# Nanobody mutations against an ArsR-type helix-turn-helix protein

A tyrosine at the end of a helix, just before a proline-containing loop, marked the modelled binding site on the target, an HTH arsR-type domain-containing protein from Dictyobacter kobayashii.

Target sequence: MDASQIATLFSMLSDPTRLQVLHALLYAPTGELCVCDLAAGLGRDDTTISHQLRVLRQHKVVAMRKVGRVVYYRLVDEHIRQLLCMGQDHIQEEHVSGGTLDREVLQ

Starting nanobody (VHH): QVQLQESGGGLVQAGGSLRLSCAASGNTSSIYAMGWYRQAPGKEREFVAGILSYGFIYYADSVKGRFTISRDNAKNTVYLQMNSLKPEDTAVYYCAVGNRVVRLGGTDADYWGQGTQVTVSS

The predicted pose of the binder on its target:
């Protein structure tokens, strides 16, 4: 695995609409959601959500499972869940800004 | 340290309606997900409905079309409108908050309320 593959993974997480899809999957009570439930819950059309899920699946961020005619999506593994949780934790932390550079912090 | 206070439970006849409220207080700036669970005597706690800060909503299949969850972010309050109640809806209803918890399902919420009893008579 090289730096290019890791950069591509993080680029999948950099879109706000895509993050809303991922967060909906993260909190899903059964661990998965179908396209129609994702679209309805986000107030978006099925085509837009379907496109986002296909991109995420192609880059192995989400996985799909068929039950009859219904396609369910889930986060692919625990690592993706942890990345989303870490991003959430970082954003919600109250950060003390030094304003100017603090040499001890930079070391 | 989030405190959750449920209200609105009670006794109602089958086919009736109740509205539950849950107000969150304390360090509420980090609340991302709020939800409702219920537990009938001798059964496991089960998910009922949940809502994310940006408005994404989840329902358990057993309550879809009958229950409506809503959220007032300014008041850090979540509501559960329960219509067409059935005796099988009888349970203690718990409010829950999930910030860093990985799912709303199961028992992995960060904070729980004390619960409010809902009893539906046939």
């Amino acid at each position: 695995m090289d730096a290019s593959q890791i950069a591509t993974l993080f680029s999948m997480l950099s879109d706000p609409t895509r993050l809303q899809v991922l967060h909906a999957l993260l909190y899903a009570p059964t661990g998965e959601l179908c396209v129609c439930d994702l679209a309805a819950g986000l107030g978006r059309d099925d085509t837009t959500i379907s496109h986002q899920l296909r991109v995420l699946r192609q880059h192995k961020v989400v996985a799909m499972r068929k039950v009859g005619r219904v396609v369910y999506y889930r986060l692919v593994d625990e690592h993706i869940r942890q990345l989303l949780c870490m991003g959430q934790d970082h954003i919600q932390e109250e950060h003390v800004s030094g304003g100017t550079l603090d040499r001890e912090v930079l070391q | 340290q989030v405190q959750l206070q449920e209200s609105g439970g009670g006794l109602v006849q089958a086919g009736g309606s109740l509205r539950l409220s849950c107000a969150a207080s304390g360090n509420t700036s980090s609340i991302y997900a709020m939800g409702w669970y219920r537990q009938a005597p001798g059964k496991e706690r089960e998910f009922v409905a949940g809502i994310l800060s940006y408005g994404f909503i989840y329902y358990a299949d057993s309550v879809k079309g009958r229950f409506t969850i809503s959220r007032d972010n300014a008041k850090n309050t979540v509501y559960l409108q329960m219509n067409s109640l059935k005796p099988e809806d009888t349970a203690v209803y718990y409010c829950a908050v999930g910030n860093r918890v990985v799912r709303l399902g199961g028992t992995d919420a960060d904070y729980w309320g004390q619960g409010t009893q809902v009893t539906v008579s046939s």

All structures and effects described here were predicted by models, and none was tested experimentally. Residues are numbered sequentially along each chain.

## Y54F

Tyr54 in the binder's CDR2 lay against target Gln20 and Leu42 and hydrogen-bonded to the Gln20 backbone. Phenylalanine improved predicted binding, and Y54F was carried forward. Phe54 gave up the hydrogen bond but kept both neighbours and added target His23, suggesting that ring packing mattered more here than the hydroxyl.

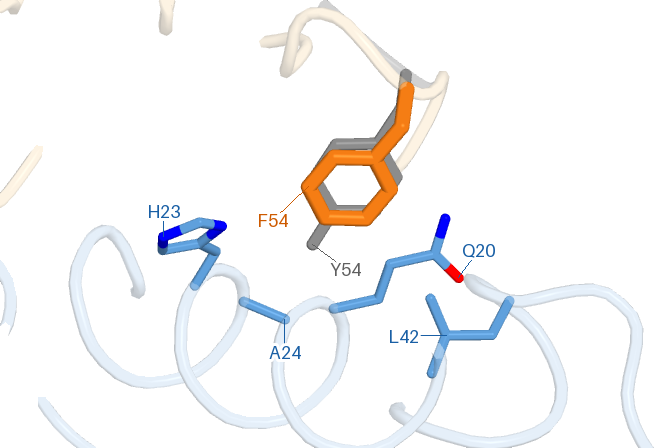
Y54F beside target Gln20, His23, Ala24 and Leu42, with the old side chain gray, the new one orange and target residues blue. Dashes in these pictures mark polar contacts in a single prediction; the text follows the consensus of the predictions, so the two can differ.

## N99L and R103D

In CDR3, Asn99 grazed target Tyr27, while Arg103 rested on target Pro29 and Thr30 and hydrogen-bonded to the Pro29 backbone. The mutant ranked lower than the best design so far. Neither new residue held a contact, the binder shifted, and its Leu104 lost a backbone hydrogen bond to target Tyr27. Aspartate may have been too short to replace arginine, although neither mutation was tried alone.

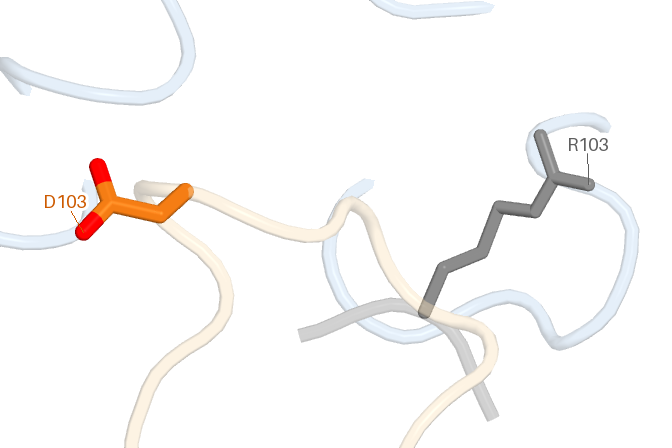
R103D, with the old binder superimposed on the new pose.

## G98Y and N99V

Binder Gly98 and Asn99 each brushed target Tyr27. Replacing both reduced predicted binding. Tyr98 found no stable partner, and Val99 only grazed target Gln92. Binder Val101 gained contacts, but Ala33 and Tyr58 lost their packing against target Tyr27 and Ala24, respectively, which perhaps outweighed that gain.

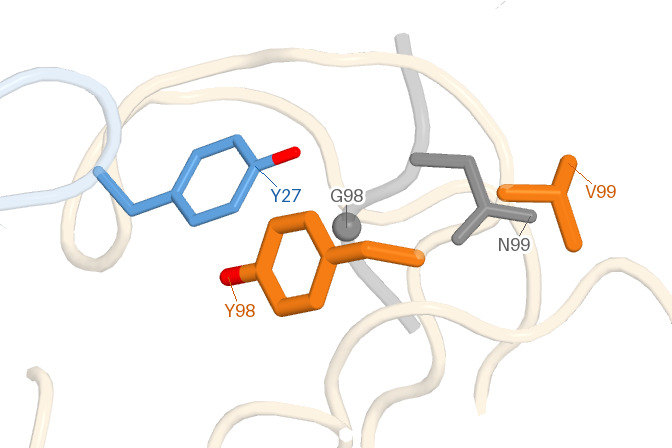
G98Y and N99V with target Tyr27.

## Y32N and V101L

Tyr32 in CDR1 contacted target Tyr27 and Gln88, hydrogen-bonding to the latter, whereas binder Val101 had no lasting contact. Predicted binding was essentially unchanged, and the pair was not kept. Asn32 hydrogen-bonded to target Tyr27 and Gln92, possibly compensating for the missing ring, while Leu101 just reached target Arg81.

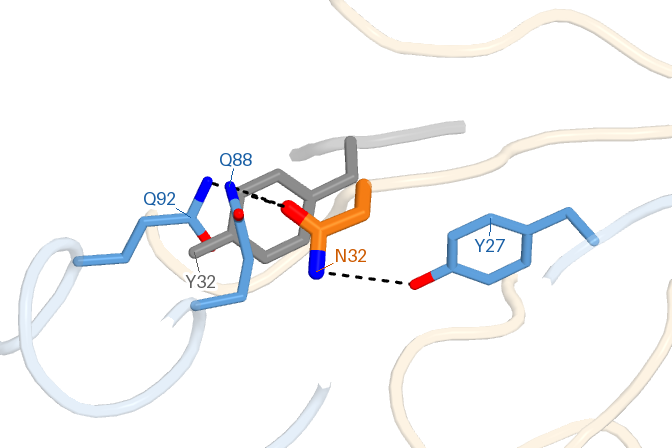
Y32N beside target Tyr27, Gln88 and Gln92.

## N99I and R103S

These mutations replaced binder Asn99, at the edge of target Tyr27, and Arg103, which lay on the target's Pro29 loop. Predicted binding was weaker. The Ile99 backbone hydrogen-bonded to target Gln92, but Ser103 made no steady contact, and binder Leu104 again lost its bond to Tyr27. Both mutants with a shorter residue 103 had released the loop, a plausible shared cause.

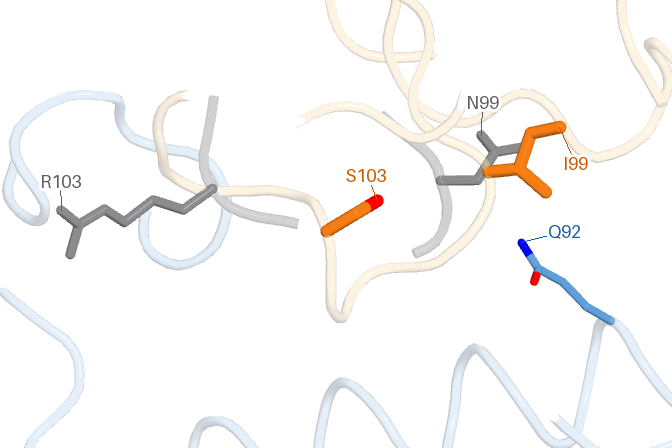
N99I and R103S with target Gln92, the old binder overlaid on the new pose.

## G98K

Binder Gly98, in marginal contact with target Tyr27, became lysine. The mutation was predicted to be damaging. Lys98 did not engage the target, the pose moved, and binder Tyr32, Ala33 and Tyr58 each lost some packing. The cost therefore appeared to be indirect.

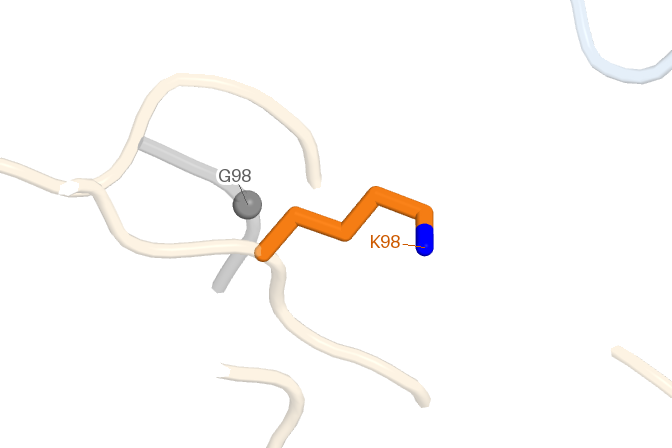
Close-up of G98K.

## V101L

Binder Val101, which lacked a stable target partner, was now mutated alone. The change was predicted to be tolerated but offered no gain and was not retained. The longer leucine reached target Cys85, apparently too small an addition to matter.

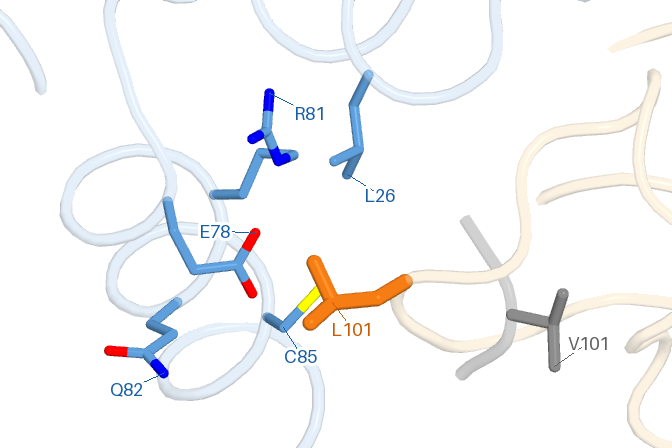
V101L with target Leu26, Arg81 and Cys85, the old binder overlaid on the new pose.

## V102I

Val102 in CDR3 sat against target Leu26 and Tyr27. With isoleucine, the mutant ranked about level with the best design so far, which was retained. Ile102 only skimmed Tyr27, suggesting that close packing here was dispensable.

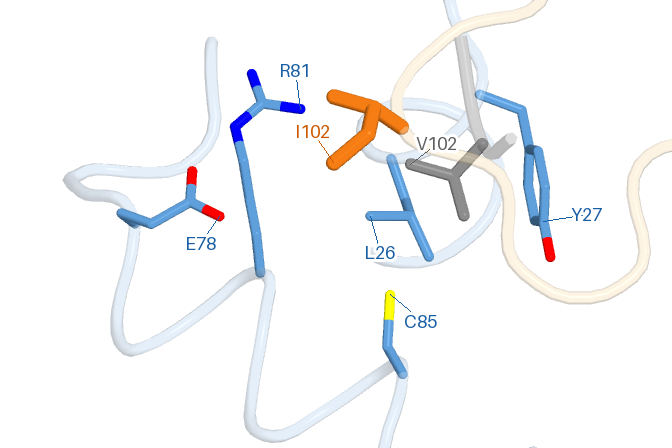
V102I near target Leu26, Tyr27 and Arg81.

## N27G and Y58K

Binder Asn27 had no persistent contact, whereas Tyr58 in CDR2 nestled among target Ala24, Tyr27, Ala28, Pro29 and Leu33 and hydrogen-bonded to the Ala24 backbone. Predicted binding was greatly reduced. The complex could not be modelled reliably, leaving the new contacts unknown. Losing the broad ring of Tyr58 seemed the likelier cause, though the mutations were not separated.

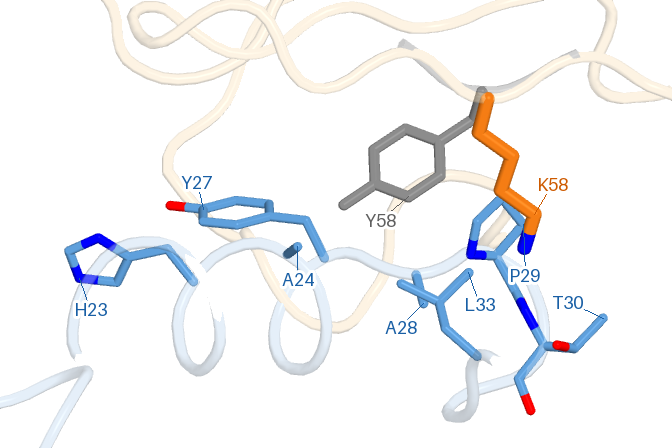
Y58K placed on the earlier pose, near target Ala24, Tyr27, Pro29 and Leu33.

## L52R

Leu52 in CDR2 leaned on target Tyr27. Arginine was predicted to diminish binding sharply, and no dependable placement of the binder emerged. A long, charged side chain probably fitted poorly where a compact hydrophobic one had met the tyrosine.

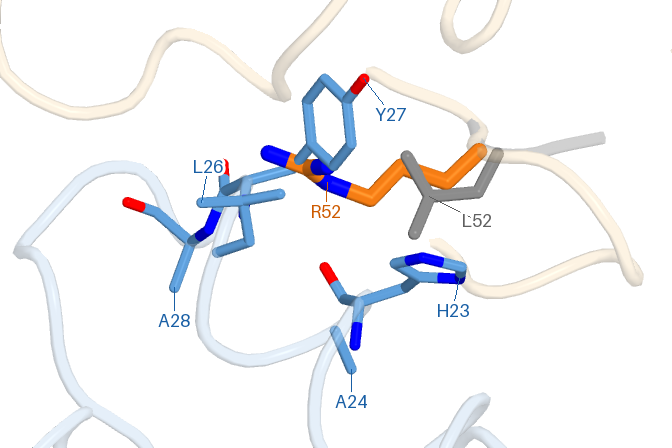
L52R placed on the earlier pose, near target His23, Ala24 and Tyr27.

## Y32N and F56M

Binder Tyr32 touched target Tyr27 and Gln88, and binder Phe56 covered a nonpolar target patch of Ala24, Leu33, Leu38, Gly41 and Leu42. This mutant ranked lower. Asn32 hydrogen-bonded to target Tyr27, Gln88 and Gln92, but Met56 missed Leu33 and Leu38. Because Y32N had been tolerated alongside V101L, poorer coverage by the slimmer methionine was the more likely explanation.

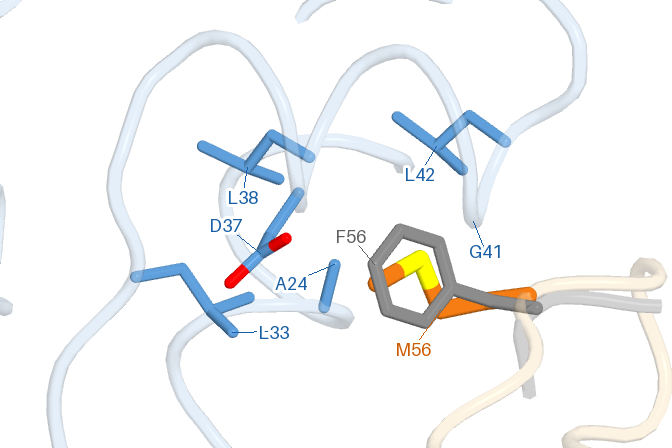
F56M beside target Ala24, Leu33, Leu38, Gly41 and Leu42.

## Y32N and L104T

Binder Tyr32 and Leu104 both lay against target Tyr27, with Leu104 also forming a backbone-to-backbone hydrogen bond to it. Together, the mutations weakened predicted binding. Asn32 bonded to target Gln88 and Gln92, and the Thr104 backbone to target Pro29. Neither smaller, polar residue packed against Tyr27, which may explain the decline.

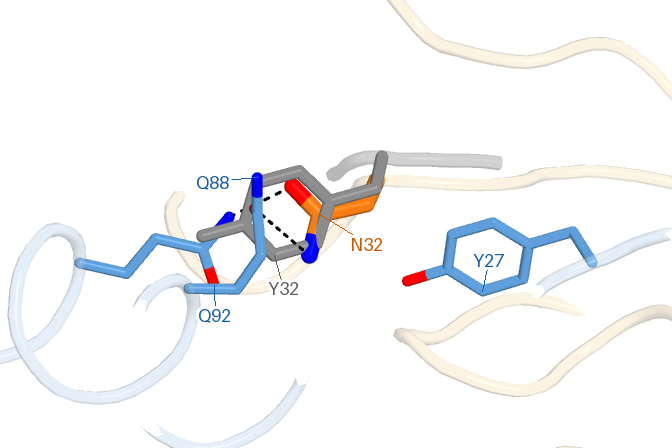
Y32N with target Tyr27, Gln88 and Gln92.

## Y32L and Y58V

Two binder tyrosines were replaced: Tyr32, beside target Tyr27 and Gln88, and Tyr58, spanning target Ala24 and the Pro29 loop. The mutant ranked far lower and yielded no trustworthy pose. Valine offers neither a ring nor a hydroxyl, and a second large loss on replacing Tyr58 pointed to that position, although Y32L may have contributed.

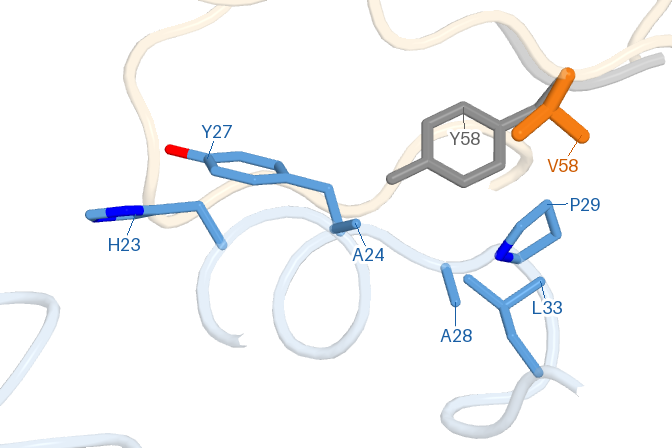
Y58V near target Ala24, Tyr27, Pro29 and Leu33.

## S29G

Ser29 in CDR1 had no consistent contact with the target. Glycine left predicted binding about the same and was not adopted. Gly29 was similarly unengaged, as expected for a peripheral position.

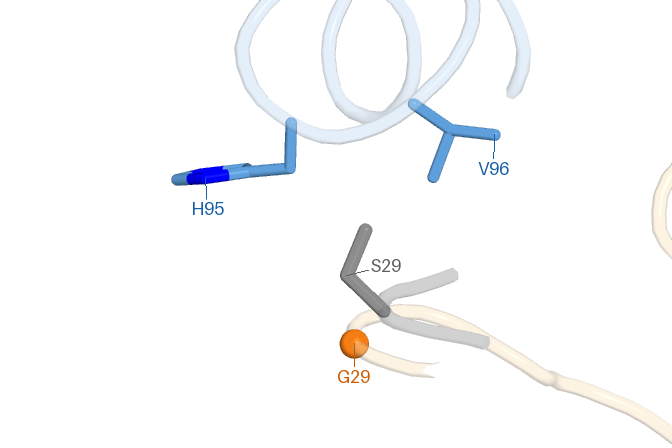
S29G with target His95 and Val96.

## N27I and V102I

Binder Asn27 lacked a steady partner, while Val102 touched target Leu26 and Tyr27. The pair was predicted to be neutral and was set aside. Ile27 remained unengaged, and Ile102 brushed target Tyr27, Ala28 and Pro29. New hydrogen bonds from binder Ser29 and Asn99 to target Gln92 may have offset the loss of the Leu104 backbone bond and some Tyr58 packing.

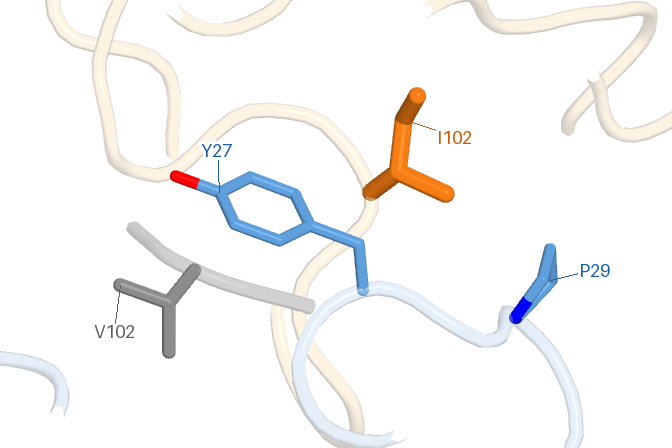
V102I with target Tyr27 and Pro29, the old binder overlaid on the new pose.

## G98Y and V101L

Binder Gly98 lightly touched target Tyr27, and Val101 held no stable contact. The combination was predicted to boost binding and was kept. Leu101 now settled among target His23, Leu26, Leu84, Cys85 and Gln88, with a backbone hydrogen bond to target Arg81, and the backbone of binder Arg100 bonded to Tyr27. Tyr98 itself made no steady contact. Since V101L alone was neutral and G98Y with N99V was damaging, the two probably cooperated, with Tyr98 reshaping CDR3 so that leucine could enter this partly hydrophobic patch.

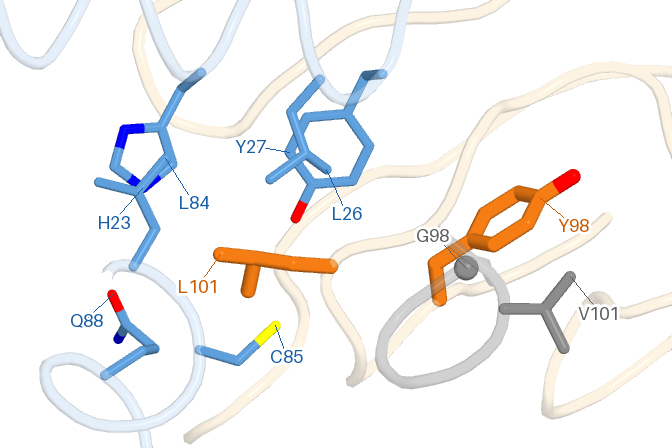
G98Y and V101L with target His23, Leu26, Tyr27, Leu84, Cys85 and Gln88, the old binder overlaid on the new pose.

## Y54F, G98Y and V101L together

The best design overall carried these three mutations and ranked far higher than the starting nanobody, with a confidently predicted interface.

Final sequence: QVQLQESGGGLVQAGGSLRLSCAASGNTSSIYAMGWYRQAPGKEREFVAGILSFGFIYYADSVKGRFTISRDNAKNTVYLQMNSLKPEDTAVYYCAVYNRLVRLGGTDADYWGQGTQVTVSS

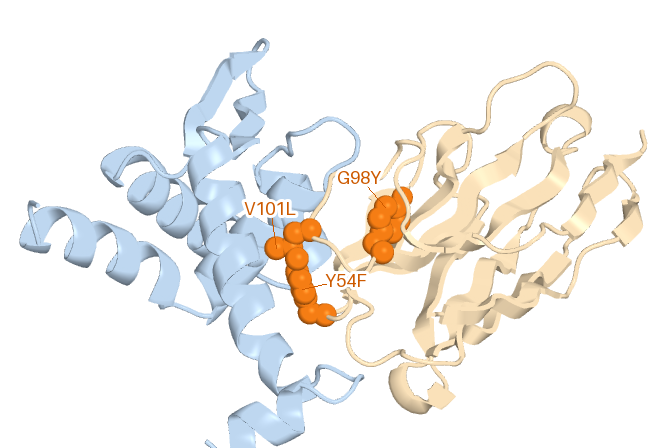
The final complex, with the target pale blue, the binder pale orange and the mutated side chains as orange spheres.

The predictions favored a binder that surrounded target Tyr27 and covered the nonpolar surfaces beside it. In CDR2, this meant hydrophobic Leu52 against Tyr27, phenylalanines at 54 and 56 around target Leu42, and Tyr58 supplying both a ring and a hydrogen bond to target Ala24. In CDR3, it meant Leu101, paired with Tyr98, against target Leu26 and Leu84, the long Arg103 along the Pro29 loop, and Leu104 against Tyr27. Binder positions 27, 29 and 102 accepted some change, and asparagine at 32 was tolerated in only one pairing.

The predictions most strongly disfavored arginine at binder position 52 and mutants lacking Tyr58. Smaller losses accompanied lysine at 98, tyrosine at 98 paired with Val99, and double mutants that removed the ring at 56, shortened residue 103 or made residue 104 polar.